The target was a flavin reductase family protein.

Target sequence: MEWPVATLSPSEKYNLITDCVVPRPIAWVTSMDATGKINIAPFSYFNIVSSEPMIVSLSVNRRLGQDGSSEQKDTALNLIHGGDCVIHIPSHDHAPAVHATGSGTPPSQAQIDALGLQFSPSQQVKTPRIDNCAVALEGRFLQHIEVAQPVVADLILVEIVHIYAADDLLHNDRVHPEPYAIAANKKP

Starting minibinder sequence: GKEELIRIIQSMESIEELEEVKDAVHKIIEKLEGQQDVDPFDAELYDLMRSLRAAILARIKYLKAN

Predicted complex (target, then binder):
Amino acid sequence: MEWPVATLSPSEKYNLITDCVVPRPIAWVTSMDATGKINIAPFSYFNIVSSEPMIVSLSVNRRLGQDGSSEQKDTALNLIHGGDCVIHIPSHDHAPAVHATGSGTPPSQAQIDALGLQFSPSQQVKTPRIDNCAVALEGRFLQHIEVAQPVVADLILVEIVHIYAADDLLHNDRVHPEPYAIAANKKP
Amino acid sequence: GKEELIRIIQSMESIEELEEVKDAVHKIIEKLEGQQDVDPFDAELYDLMRSLRAAILARIKYLKAN
């Protein structure tokens, strides 16, 4: 089957590219606004950019504003003015909380508590980490690229400055996570 | 389908009713946009809702000018 992209509807474009570009890792990202309010949201447009210096990318889709404008999501806003974040690699046990934090609105404190999420201080960044996540990457804003005209996403490069991995993931001086990720569709 | 819903919007005469429908459609868009970053995401519903919102805005603009 051949698909010239110019013949596809917006929904066909989304379905085809996301069906084909799998598996995708999930970045489960904490960030803070200027008042110290914690945001948590998951992103699957996430990849290693460089190992030295240690850099990862997040592509954060824009949302539609009430006035029809293209608005940045809270994670992008919290990062692009010189902010920091913690990128967690979720396990399968986190899947319900991952999807709940991606429900379209920032979770309230009550929702965070109901999900059983607790935060602890980070080592090198201001944003706290999730206590019970076995892999945490502490990072600082490095670079921002506006994607397309008109803008549809914010591509954010994050320099990683500290890594936490739980001791039970360590085998032969290597980290062996069992990540929850976006998998390929399976035929029935 | 989508064409029928757009025809209904284009027949509406009340700006107040159009604003209420726009607000309801926008809430659905916001929910879908949270889901877009982590699958599954209903891309067909998202395309429909954005098309309806655009038709509503065009109808409001027409009614204000005429």

All structures and outcomes here are computed predictions, so experiments might show something different.

In the first trial, following Asp37Leu, the target was predicted to be bound far more weakly than by the starting design, which served as the template. Binder Asp37, in the loop between helices 2 and 3, had formed a salt bridge with target Lys73 and a hydrogen bond with target Asn61. It had also rested against target Phe43, while its backbone bonded to target Ser44. Leucine is similar in size but has no charge and no side-chain hydrogen bonding, so it probably could not satisfy this polar site. The variant could not be placed reliably on the target, and Asp37 was kept.

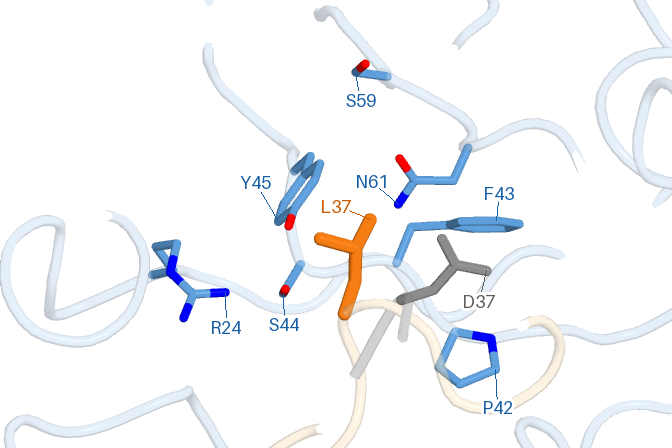
Asp37Leu laid onto the template's pose, with the old side chain in gray, the new one in orange and target residues, including Phe43, Ser44 and Asn61, in blue. Throughout, dashed lines are the polar contacts of just the one model drawn; the text follows the consensus of the predictions, so the two can differ.

The Asp37Trp variant was expected to show far weaker binding than the template. It too gave no trustworthy bound arrangement. An indole ring might in principle pack against target Phe43, but it cannot replace the carboxylate's pairing with target Lys73, and it needs much more room. With both a modest and a bulky hydrophobic residue faring badly, the site appeared to depend on the compact, charged aspartate, which stayed.

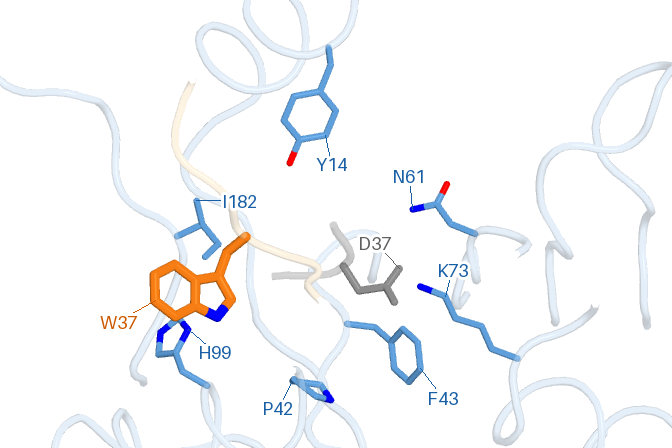
Asp37Trp laid onto the template's pose, among target residues including Phe43, Asn61 and Lys73.

The binder carrying Asp47Glu matched the template in predicted binding. On binder helix 3, Asp47 had only grazed target Pro10 and Ser11. Glutamate, longer by a methylene group, reached far enough to lie against the proline and hydrogen-bond to the serine. Those contacts brought no clear benefit, perhaps because ordering a flexible side chain and stripping away its water cost about as much as they returned. The template was unchanged.

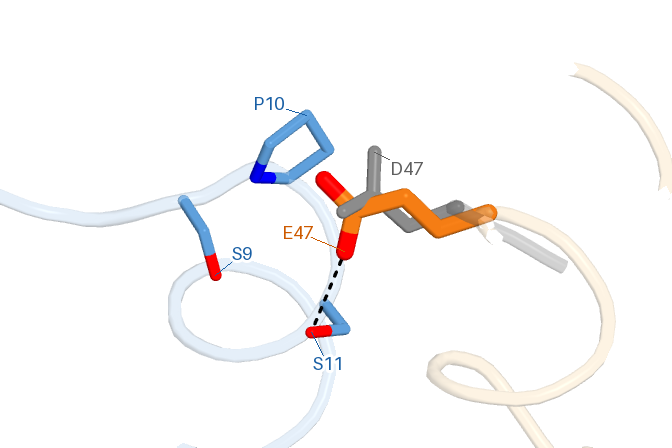
Asp47Glu beside target Ser9, Pro10 and Ser11.

Following Glu30Gln, the target was predicted to be bound about as well as by the template. Glu30, on binder helix 2, had made marginal contact with target Gly104, whereas Gln30 hydrogen-bonded to target Arg63 through its backbone. Such a bond does not require a particular side chain, and the negative charge here seemed dispensable. The substitution was not carried forward.

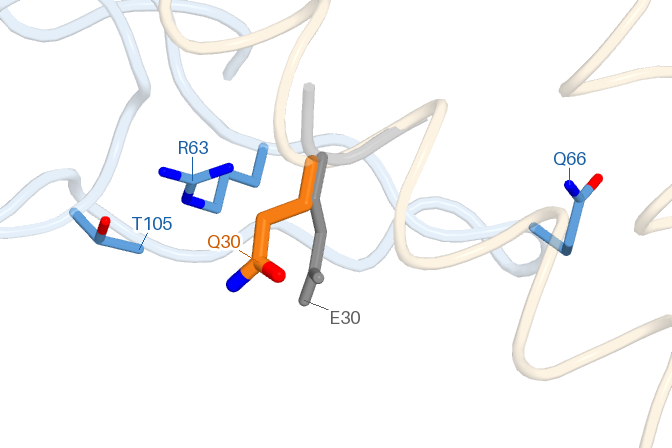
Glu30Gln with target Arg63, Gln66 and Thr105.

The His26Val variant was computed to bind on par with the template. Neither residue at this position on binder helix 2 held a lasting contact with the target. Elsewhere, binder Glu44 stopped packing against target Ser11, at no evident cost. Exchanging an imidazole for a small branched hydrocarbon probably mattered little because the position was not engaged in this template. His26 was retained.

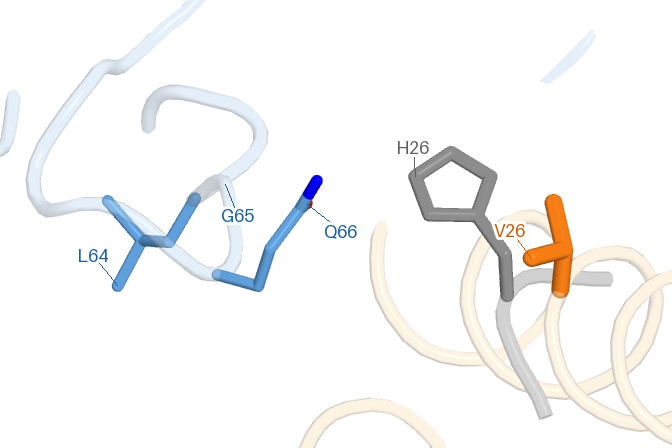
His26Val near target Leu64, Gly65 and Gln66.

With Asp39Thr, the binder underperformed the template in modelled binding. Asp39, in the binder loop, had made a salt bridge with target Arg24, hydrogen-bonded to target Tyr14 and leaned on target Ile182. The threonine variant's placement was too uncertain for its contacts to be read. Threonine both removes the charge and adds a branch next to the backbone, which can restrict a loop's shape, and this trial alone could not separate the two effects. The substitution was set aside.

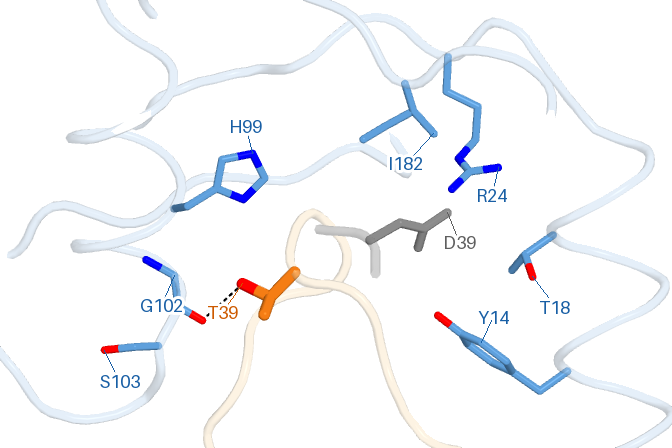
Asp39Thr among target residues including Tyr14, Arg24, His99 and Ile182.

After Gln36Glu, the target was expected to be held as well as by the template. Gln36, at the end of binder helix 2, had packed against target Asn61. Glutamate preserved that contact and added packing and a backbone hydrogen bond with target Tyr14. The two side chains have nearly the same shape, so the even result suggested that charge mattered little here. The template kept Gln36.

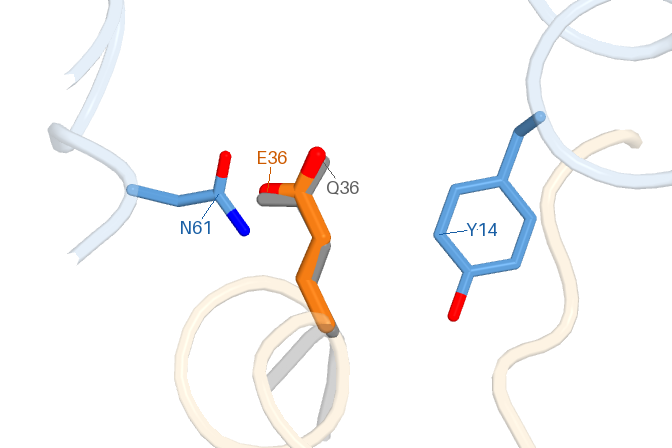
Gln36Glu with target Tyr14 and Asn61.

The Asp23Gln variant showed predicted binding comparable to the template's. Position 23 lies earlier on binder helix 2, and neither aspartate nor the longer, neutral glutamine engaged the target consistently. With no interaction to lose and none gained, the substitution had little apparent means of affecting the interface, and it was not adopted.

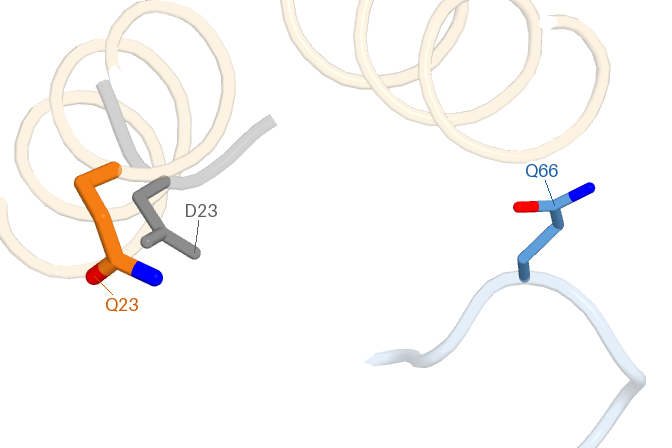
Asp23Gln with target Gln66.

Carrying His26Gln, the binder equalled the template in computed binding. Glutamine can donate and accept hydrogen bonds much as histidine can, but it likewise found no stable partner on the target. Together with the valine trial, this indicated that binder position 26 tolerated both polar and nonpolar residues in this template. Histidine again stayed.

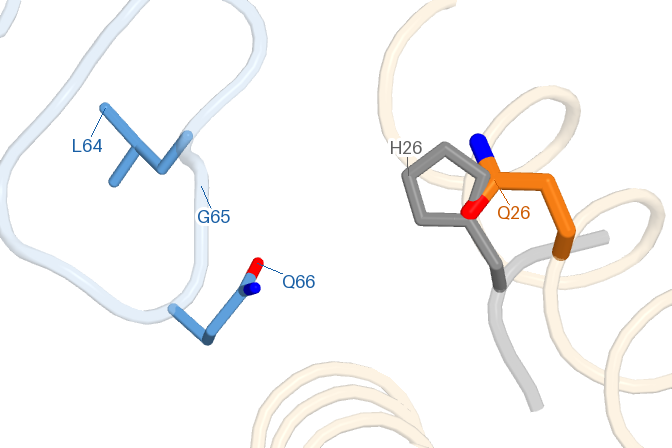
His26Gln alongside target Leu64, Gly65 and Gln66.

Following Glu44Asp, the target was predicted to be bound better than by the template. Glu44, near the start of binder helix 3, had simply rested against target Ser11. Aspartate kept that packing and added hydrogen bonds involving the backbones and side chains of both residues, plausibly because its shorter reach suited so close a partner.

The surrounding interface also shifted. Binder His26 gained a hydrogen bond to target Gln66, and binder Val38 and Asp39 engaged target His99. Meanwhile, backbone bonds from binder Gln35 to target Gly102 and from binder Asp37 to the main chain of target Ser44 disappeared, as did the bond from binder Asp39 to target Tyr14. The gain may therefore have reflected this wider rearrangement as well. The variant became the template.

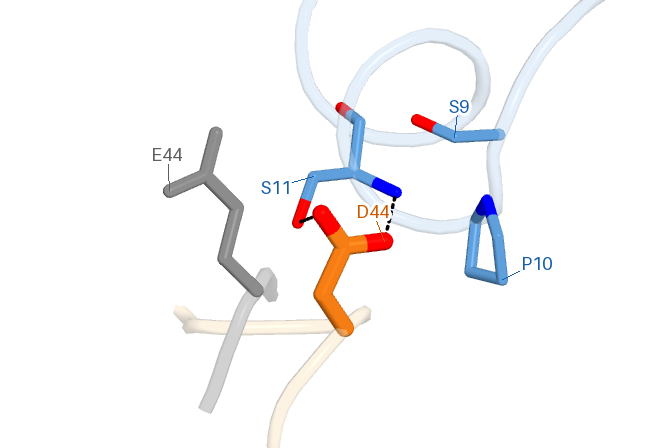
Glu44Asp next to target Ser9, Pro10 and Ser11.

The Gln35Asn variant was expected to bind more weakly than the new template. Gln35, near the end of binder helix 2, had only brushed target Gly102, and asparagine made similarly faint contact with target Gly102 and Tyr14. Nearby, binder Gln36 lost its backbone bond to target Tyr14 and binder Val38 left target Ile26, although binder Asp37 regained its main-chain bond with target Ser44. Asparagine is less favorable in helices than glutamine and may have disturbed the entry into the loop. Gln35 was kept.

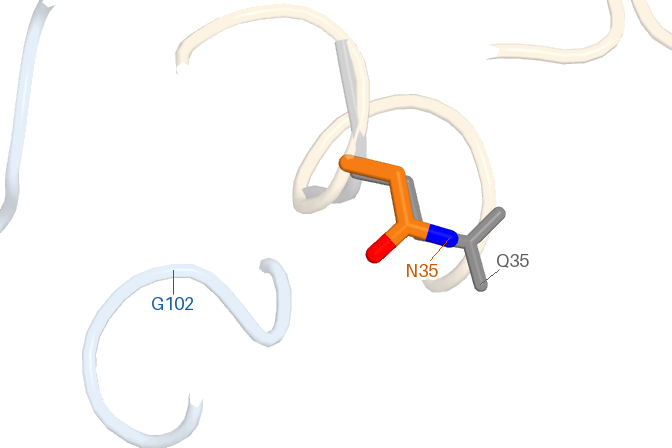
Gln35Asn beside target Gly102.

The binder carrying Asp39Gly outperformed the template in predicted binding. In this template, binder Asp39 had packed against and hydrogen-bonded to target His99, without its original salt bridge. Glycine hardly reached target His99 or Tyr14, and binder Val38 lost its packing with target Ile26 and His99. In return, binder Gln35 bonded to the backbone of target Gly102, and binder Asp37 to the backbones of target Ser44 and Asn61.

Glycine permits backbone angles that other residues disfavor, so it may have let its neighbors settle more closely. That reading would also fit the poorer result with the more constrained threonine, although threonine was tested in an earlier template. The Asp39Gly/Glu44Asp design became the template.

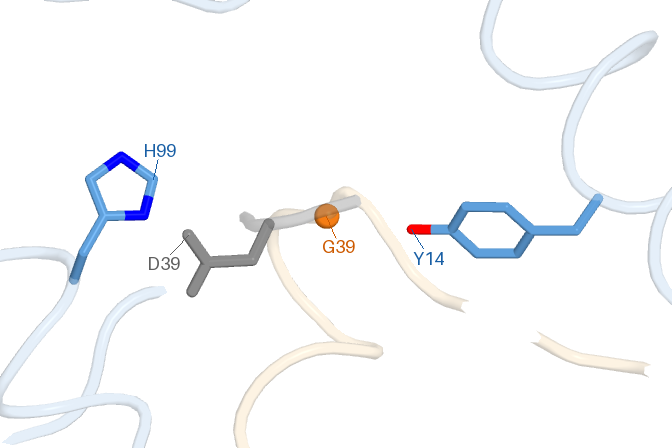
Asp39Gly with target Tyr14 and His99.

After Arg53His, the target was computed to be bound more tightly than by the template. Arg53, on binder helix 3, had lain against target Leu64 and Gln66 and hydrogen-bonded to the latter's backbone. Histidine kept the packing but gave up the bond. Around it, binder Lys22 gained a hydrogen bond to target Gln66, binder His26 bonded to the backbone of target Leu64, and binder Leu57 met target Asp67. A compact ring in place of a long, charged chain may have allowed both helices to fit this stretch of the target better. The Asp39Gly/Glu44Asp/Arg53His design became the template.

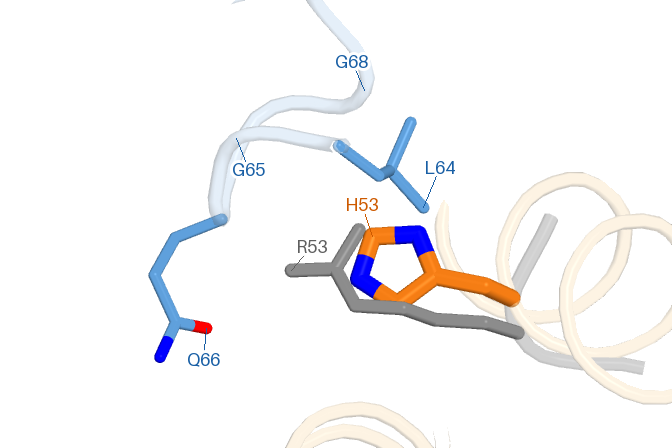
Arg53His with target Leu64, Gly65, Gln66 and Gly68.

The Gly34Tyr variant was predicted to show weaker binding than the template. Gly34, on binder helix 2, had sat lightly against target Gly102, Ser103 and Gly104. Tyrosine packed along the target from His99 to Gly102 and hydrogen-bonded to that segment's backbone. Other contacts appeared too, but binder Asp37 lost its bond to the backbone of target Asn61, binder Ala43 left target Pro10, and binder Asp44 lost its backbone bond to target Ser11. Accommodating the large ring probably displaced interactions worth more than those it added, and glycine was retained.

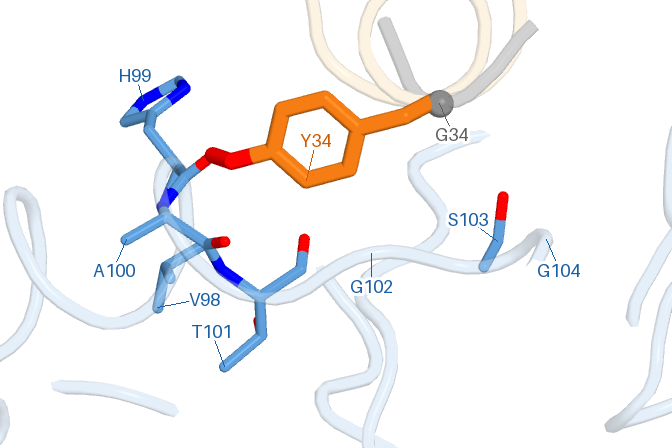
Gly34Tyr along the target segment from Val98 to Gly104.

With Asp42Lys, the binder fell short of the template in modelled binding. Asp42, in the binder loop, had only skimmed target Ser11, and lysine made no persistent contact, so the contacts did not explain the result. One possibility is that an aspartate just ahead of helix 3 stabilizes the helix's first turn, a role for which lysine is poorly suited. The substitution was dropped.

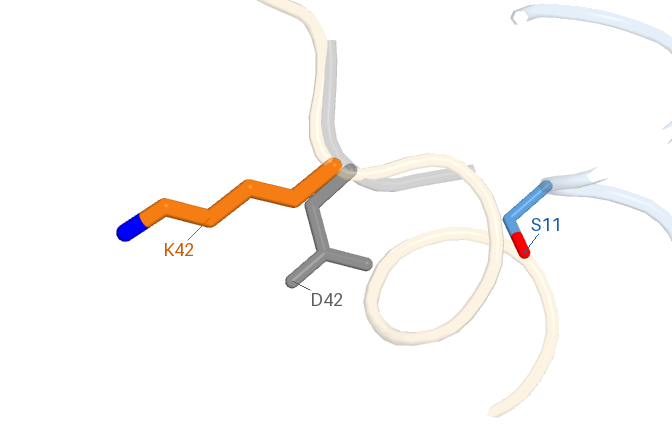
Asp42Lys near target Ser11.

Following Asp44Glu, which restored the starting residue, the target was predicted to be bound about as well as by the template. Glutamate still packed against target Ser11 but exchanged the hydrogen bonds there for bonding to target Asn15. Binder Ala43 shifted its packing from target Pro10 to Ser11, while binder His26 met target Gly65 and the backbone of binder Gly39 bonded to target His99. Aspartate's earlier advantage thus seemed to depend on context: with Gly39 and His53 in the binder, either acid served. The template kept Asp44.

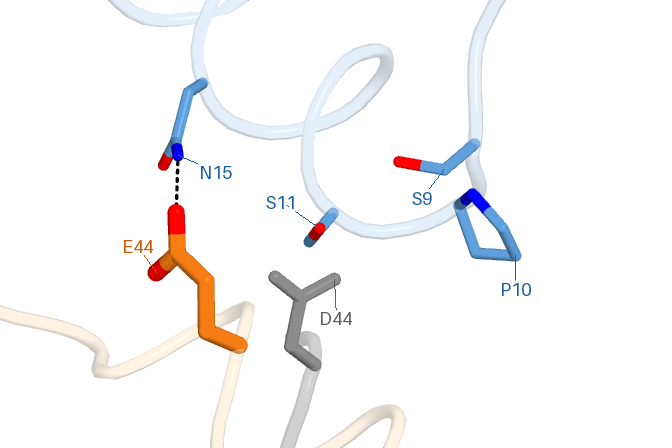
Asp44Glu with target Ser9, Pro10, Ser11 and Asn15.

The Gln35His variant was expected to bind on par with the template. The backbone hydrogen bond between binder Gln35 and target Gly102 was lost, leaving histidine in glancing contact with target Gly102 and Tyr14. That bond was apparently not essential. Asparagine had made similarly faint contacts yet fared worse in an earlier template, consistent with this position acting mainly through local backbone shape. The substitution was not taken forward.

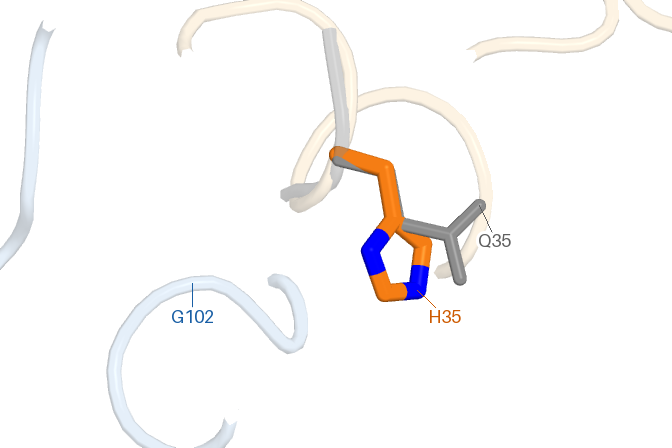
Gln35His next to target Gly102.

The best design overall was Asp39Gly/Glu44Asp/Arg53His. It was predicted to bind far better than the starting design, and its interface was modelled with confidence.

Final sequence: GKEELIRIIQSMESIEELEEVKDAVHKIIEKLEGQQDVGPFDADLYDLMRSLHAAILARIKYLKAN

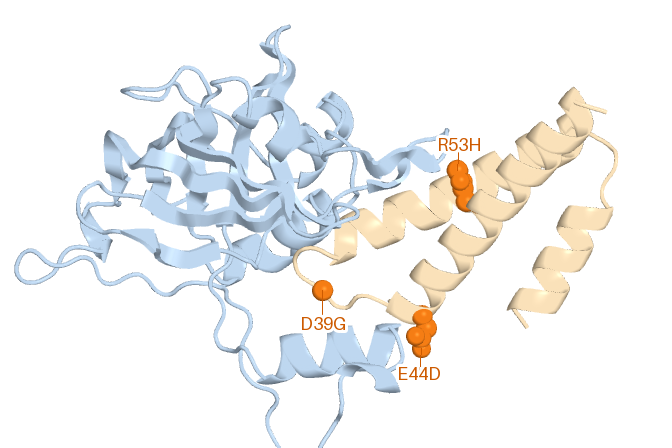
The whole final complex, with the target in pale blue, the binder in pale orange and the side chains that differ from the start as orange spheres.

For this target, the predictions favored a binder loop anchored by Asp37, whose charge and hydrogen bonding suited target Lys73, Asn61 and Ser44. Hydrophobic neighbors accompanied it, with binder Val38 against target Pro42 and Phe43 and binder Phe41 against target Tyr14, although neither was varied. Glycine was preferred at binder position 39, and an acidic residue at position 44 faced target Ser11, with aspartate at least as good as glutamate. At binder position 53, histidine was favored over arginine against target Leu64 and Gln66, in a patch shared with binder Lys22, His26 and Leu57.

The predictions argued against hydrophobic replacements for binder Asp37, a bulky ring at position 34, asparagine at 35, threonine at 39 and lysine at 42. The substitutions tried at binder positions 23, 26, 30, 36 and 47 made little difference. Added contacts alone were a poor guide: the predicted gains came with smaller side chains that left the Asp37 anchor in place and appeared to help neighboring residues fit the target.